# Reading a nanobody interface on an alpha/beta hydrolase

The target is an alpha/beta hydrolase from Gammaproteobacteria, possibly a single domain of a larger protein. The site lies toward its C-terminal end, where strands, loops and helices meet.

Target sequence: MEQFLSHLRLQRFALFGHSMGGSIAIEAAGLLGERVTTLLVSEPNLFAGGGEYSRRIAAQSETAFVADGYAGAAGGGALAVGGLFTKLRPWAVWRAASSLIRGSDTPWFTQLCQLRCQKMLIVGERSLPYADSDLVQAQGIPVGIVPHAGHSMAWENPQGLAQLIASHS

Starting nanobody: EVKLVESGGGLVQPGGSLRLSCAASGSLSNFRAIGWYRQTPGKQRDLVADIRSDGSIRYGDSVKGRFTISRDNTKNTVYLQMNSLKPEDTAVYYCYGFDTSNLLYWGQGTQVTVSS

The two are predicted to dock like this:
Amino acid sequence: MEQFLSHLRLQRFALFGHSMGGSIAIEAAGLLGERVTTLLVSEPNLFAGGGEYSRRIAAQSETAFVADGYAGAAGGGALAVGGLFTKLRPWAVWRAASSLIRGSDTPWFTQLCQLRCQKMLIVGERSLPYADSDLVQAQGIPVGIVPHAGHSMAWENPQGLAQLIASHS
Amino acid sequence: EVKLVESGGGLVQPGGSLRLSCAASGSLSNFRAIGWYRQTPGKQRDLVADIRSDGSIRYGDSVKGRFTISRDNTKNTVYLQMNSLKPEDTAVYYCYGFDTSNLLYWGQGTQVTVSS
């Protein structure tokens, strides 16, 4: 992450992360400090334990996943930095999934709440009800809805997602 | 500061009727969707009904034909008329919506209990 940002010479920017990329974006915002003006995360992992998708990835060795398993892992996570969008590398997806299974000393929910930048949780309309949105709203963090979309919102309503990110970043 | 406030819940016998109200603190024209979810103990919230900005209406499968959603734009209020109530309709009913900025709002909920 830092090498990518240094290459782009970004000074202050919005950061977006989807799913496992959301947990990465939360940690990155903590490390980057005041350079991150706005953090938007869509259906991120906020707690350890992961889901069925993360367990399937983590059950493979990193080497096997990088060689073969990544091709079968739909929606492997995504980040956007200052309007630049990038797909996570296979080893980063595997390490994110493995970290979700093991957890961290400070839950991503707590890290999100502690960040001082502007923040938004994004949820697909078809993912409602979404339990983490209740927790996030109780902390004063707004929740934005992508209409006519679920977890795969970049595929199901790319314009709705892009508009929501653009209007709130 | 959009607020959604439910009223009209209560205890009713099977086959009875209730009408729920959800008062919005702002204009209903500011919502892309507004309506109702319900939650039974130990389960996730389920869609009951909503009205969209284009006037289209959705109903949950279990309430079609028995429940009717409507709105009064002059009072900024959405109504849920619940007829032919069954014990399975017992739940906390939540008003919900998302506005033209796509921000999500929930009410605090009102209890409906259908019991003989």

Residues are numbered sequentially along each chain, with no antibody scheme. Every structure and binding effect described here is a computational prediction rather than a measurement. Each round mutates the reference, the best nanobody so far, and is compared with it.

## CDR3 and the target strand

Problem: Where does the S101N, L104V variant stand against the reference in predicted binding?

Solution: Far behind. In the reference, L104 of CDR3 rests against target V143 and I145, while its backbone hydrogen-bonds to Q137 and the V143 backbone. S101 only grazes target L164 and H168. The variant cannot be placed reliably. Shorter valine may cover the strand poorly, but either mutation could be responsible.

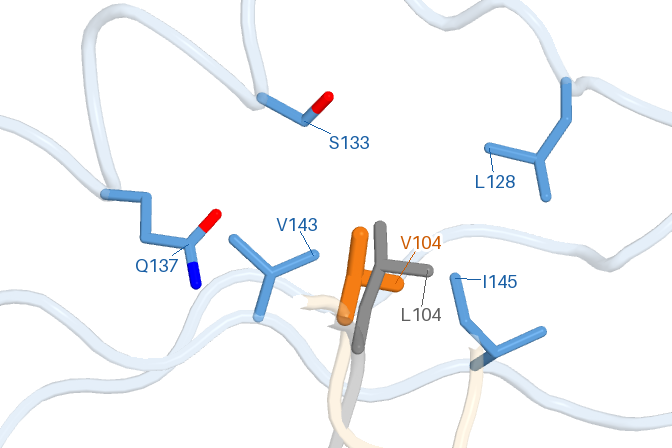
L104V near target Q137, V143 and I145, with the old side chain gray, the new one orange and target residues blue. Here and below, any dashes link polar atoms that lie close in one sampled model; the text follows the consensus of the predictions, so the two can differ.

Problem: In the model, does N102G with L104F favour binding or disfavour it?

Solution: It strongly disfavours it, leaving no dependable pose. Binder N102 lies against target I145 and pairs with its backbone. Glycine may loosen that pairing, and phenylalanine may fit the leucine's place badly.

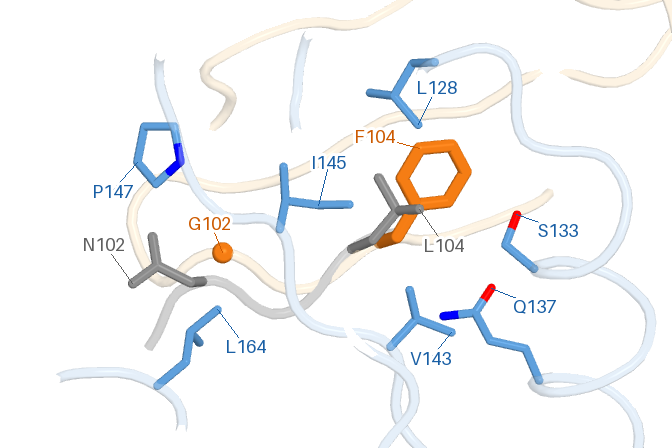
N102G and L104F near target V143, I145 and P147.

Problem: With F98A, is the nanobody expected to become less sticky toward the target?

Solution: Yes, much less. The F98 ring in CDR3 sits against target E125 and I145, and with alanine the placement becomes uncertain. This mutation stands alone, so the loss belongs to position 98, probably because a methyl group cannot bury the same surface.

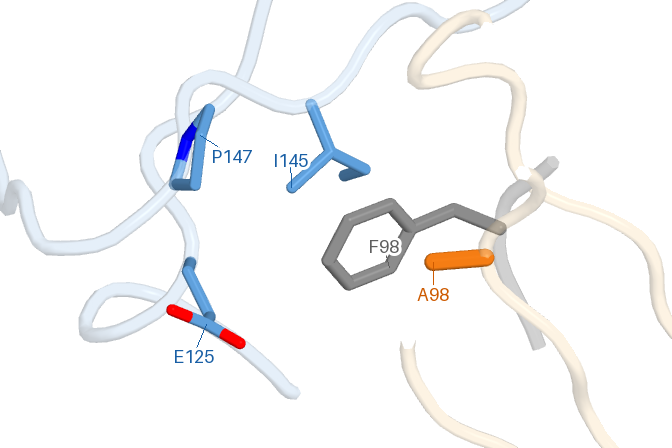
F98A near target E125, I145 and P147.

Problem: Before S101H goes on an order sheet, is it predicted to hurt binding?

Solution: No, it is essentially neutral, and the reference stays. Histidine brushes target L164 and H168 just as serine does, so the larger side chain apparently adds little.

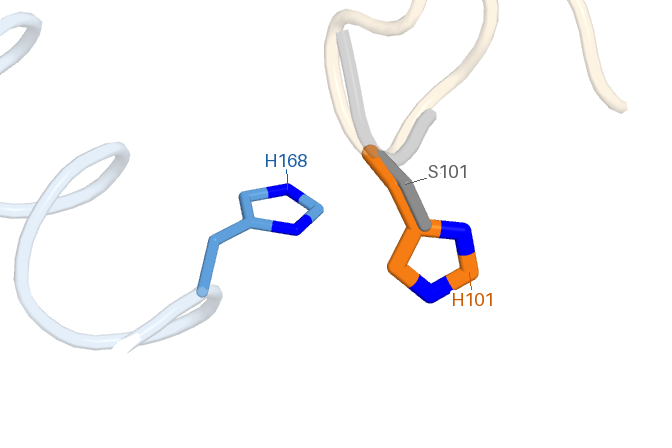
S101H beside target H168.

## CDR2, CDR3 and the neighbouring helix

Problem: Is the R52T, L103F variant a stronger predicted binder than the reference?

Solution: No, far weaker, with no reliable pose. In the reference, R52 of CDR2 forms a salt bridge with target E125, and L103 of CDR3 skims target M120, P142, V143 and H168. Threonine may be too short to reach E125, or phenylalanine too bulky for its spot.

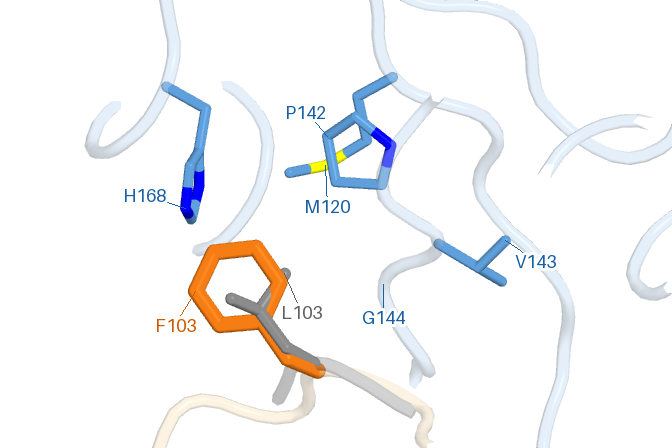
L103F near target M120, P142, V143 and H168.

Problem: Where does N102Q stand relative to the reference in modelled binding?

Solution: Ahead, and it becomes the reference. Glutamine keeps the backbone pairing with target I145 but leans on L164 instead, and its amide hydrogen-bonds to the backbones of I145 and G160. Binder F98 also gains contact with target P147. The extra methylene plausibly lets the amide bridge strand and helix.

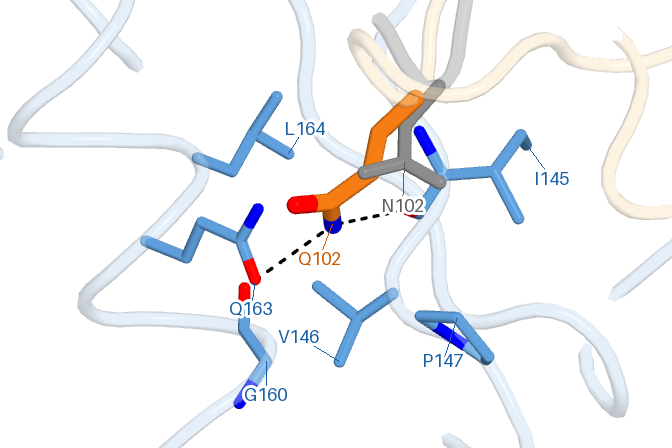
N102Q among target I145, G160 and L164.

Problem: Do R58W, F98A and S101Y together favour or disfavour predicted binding?

Solution: They disfavour it heavily, and the pose is uncertain. In the reference, R58 of CDR2 forms a salt bridge with target E125, F98 covers E125, I145 and P147, and the S101 backbone now hydrogen-bonds to H168. F98A is damaging alone and may be explanation enough, so little can be said about the other mutations.

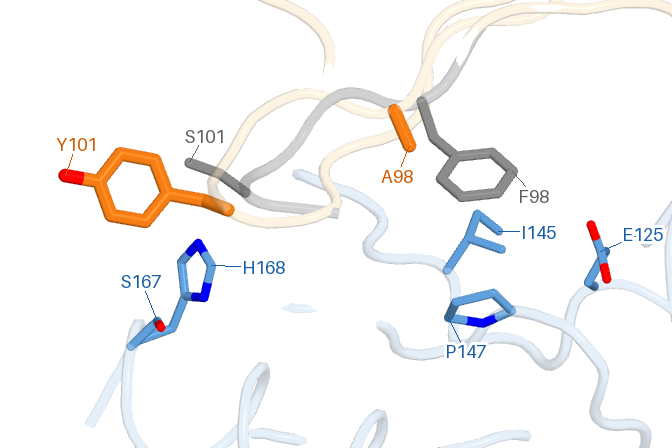
F98A and S101Y near target E125, I145, P147 and H168.

Problem: With R52A and R58L, does the computed interface become less sticky?

Solution: Yes, by a wide margin. Both arginines form salt bridges with target E125, whereas neither replacement keeps steady contact with the target. The glutamate loses these partners, and the like charge of nearby binder D50 may make that costlier.

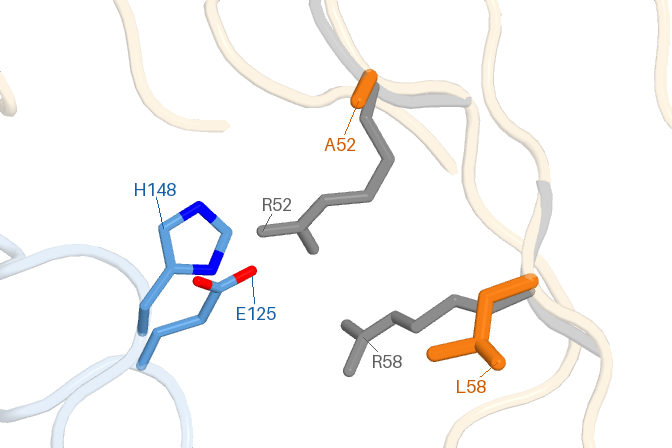
R52A and R58L near target E125 and H148.

## CDR1 and the ends of CDR3

Problem: Would ordering R32K with L104Y be expected to hurt binding?

Solution: Yes, binding is predicted to suffer greatly. In CDR1, R32 grazes target P147 and Q163, and lysine grazes only Q163. Tyrosine keeps the leucine's contacts with target Q137, V143 and I145 and adds L128. These contacts do not explain so large a loss.

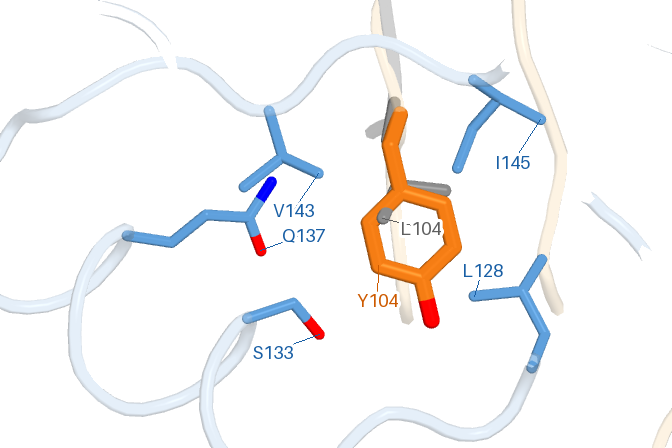
L104Y near target L128, Q137, V143 and I145.

Problem: Is the F98E, S101D, L104F variant computed to bind more strongly than the reference?

Solution: No, much more weakly, and it has no trustworthy placement. Glutamate replaces the ring covering target I145 and P147 and could be repelled by E125. Aspartate adds charge near target H168, while phenylalanine replaces the leucine on V143 and I145. Their effects cannot be separated.

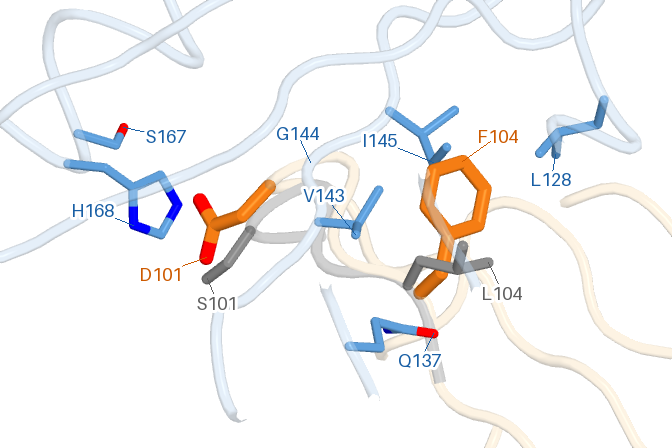
S101D and L104F, laid onto the earlier design's pose, near target V143, I145 and H168.

## Around target E125 and H168

Problem: Where does the R52Y, L103V variant stand in predicted binding?

Solution: Ahead of the reference, which it replaces. Tyrosine trades the salt bridge for a hydrogen bond to target E125 and rests against H148. Valine gives up the leucine's close contact with target H168, only skimming it, M120, V143 and G144. The contacts suggest tyrosine supplies the gain, though it is not tested alone.

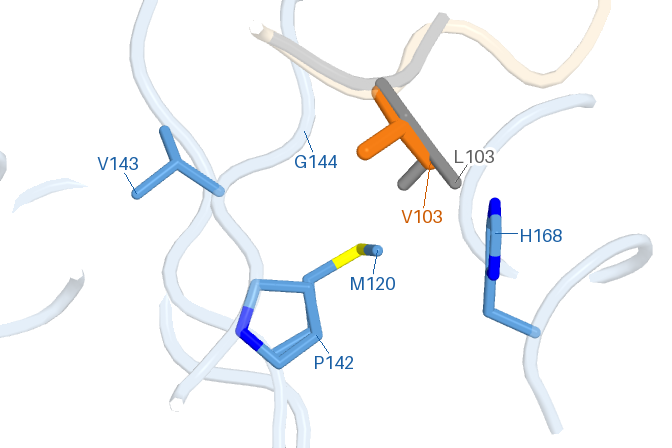
L103V near target M120, V143, G144 and H168.

Problem: Are R32L, S101N and Q102L together expected to favour binding?

Solution: They disfavour it sharply, with no settled pose. Leucine at 102 cannot make glutamine's side-chain hydrogen bonds to target I145 and G160, a plausible cause. However, the mutations at R32, near target P147 and Q163, and at S101, beside H168, could contribute.

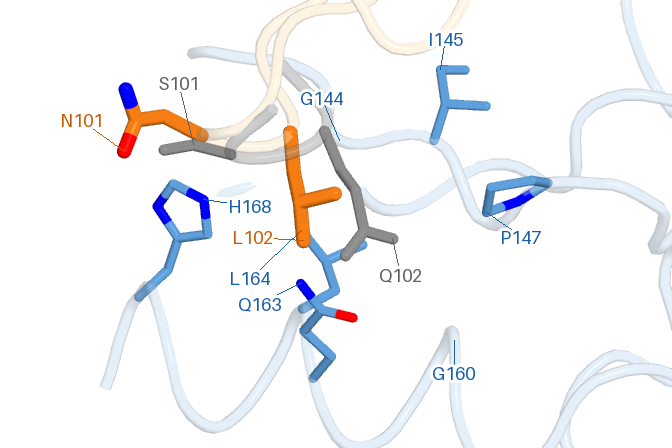
Q102L and S101N, laid onto the earlier design's pose, near target I145, G160, L164 and H168.

Problem: With F31W, R32Q and V103L, is the nanobody predicted to become less sticky?

Solution: No, it becomes stickier, and this variant is the new reference. The restored L103 sits against target H168 again. In CDR1, neither residue at 31 makes steady contact, and Q32 brushes only target P147. Elsewhere, Y52 settles against target E125, and Q102 adds a hydrogen bond to the L164 backbone. The fit seems closer overall, but no single mutation can claim the credit.

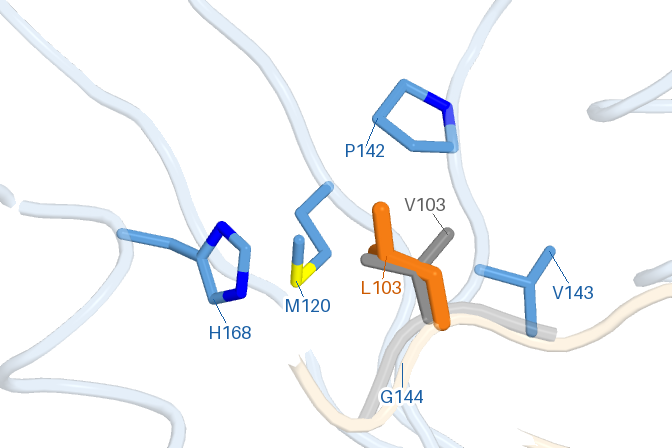
V103L near target M120, V143 and H168.

## The CDR2 loop and the CDR3 face

Problem: Before S53K is ordered, does the model say it hurts binding?

Solution: No, it is about neutral and is not kept. Neither serine nor lysine at this CDR2 position touches the target steadily, so the added charge presumably finds no partner.

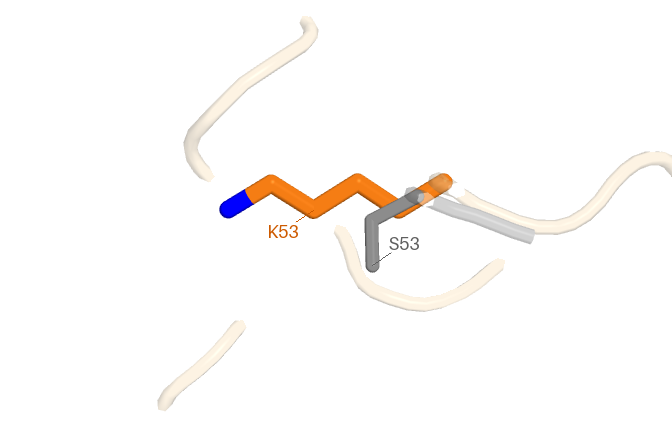
S53K, with no target residue close enough to draw.

Problem: Is the D54T, I57T variant a stronger modelled binder than the reference?

Solution: No, roughly equivalent, so the reference stays. Both CDR2 positions lack lasting target contact before and after, which probably explains the indifference.

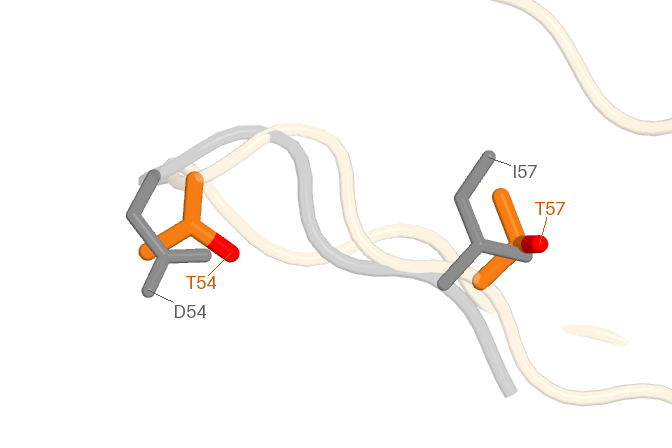
D54T and I57T, with no target residue close enough to draw.

Problem: Where does the Y96F, F98L, Q102N variant stand in computed binding?

Solution: Far behind the reference, and it cannot be placed reliably. Y96 in CDR3 only grazes target E125 and L128. Leucine removes the ring lying on target E125, I145 and P147, while asparagine reverses the helpful lengthening toward G160 and L164. Those losses may compound.

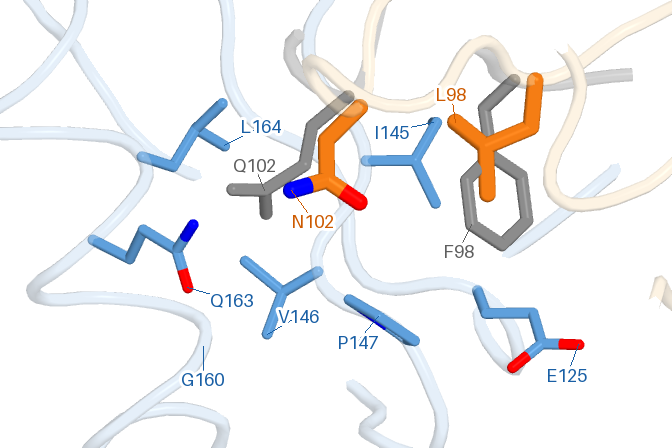
Q102N and F98L near target E125, I145, P147, G160 and L164.

## What this target wants

The best design carries F31W, R32Q, R52Y and N102Q. It has a confidently modelled interface and is predicted to bind far better than the starting nanobody.

Final nanobody: EVKLVESGGGLVQPGGSLRLSCAASGSLSNWQAIGWYRQTPGKQRDLVADIYSDGSIRYGDSVKGRFTISRDNTKNTVYLQMNSLKPEDTAVYYCYGFDTSQLLYWGQGTQVTVSS

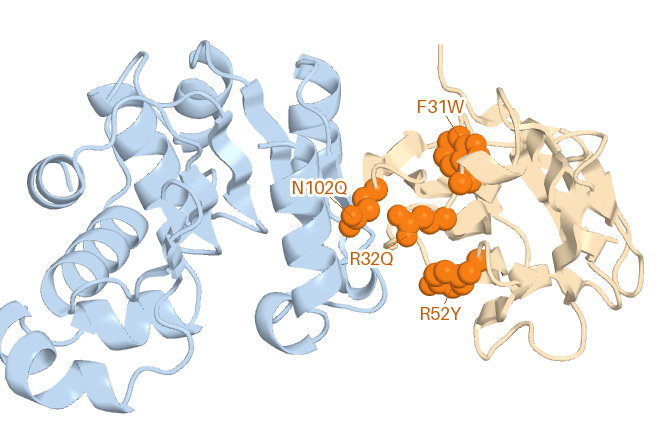
The final complex, with the target pale blue, the nanobody pale orange and side chains that differ from the start as orange spheres.

The predictions favour a CDR3 that pairs its backbone with the target strand at V143 and I145. They favour phenylalanine at binder position 98 to cover target I145 and P147, and glutamine at 102 to hydrogen-bond to the strand and helix backbones. Leucine suits 104, over target V143 and I145, and the best design also has leucine at 103, against H168.

Around target E125, the predictions favour long side chains that donate hydrogen bonds: binder R58 for a salt bridge, and Y52, which also contacts target H148. Mutations tried at binder 53, 54 and 57 matter little, as does histidine at 101.

They argue against shrinking F98 or stripping E125 of its partners. Every variant that replaces L104, or puts glycine or leucine at 102, also fares much worse, although each carries other mutations.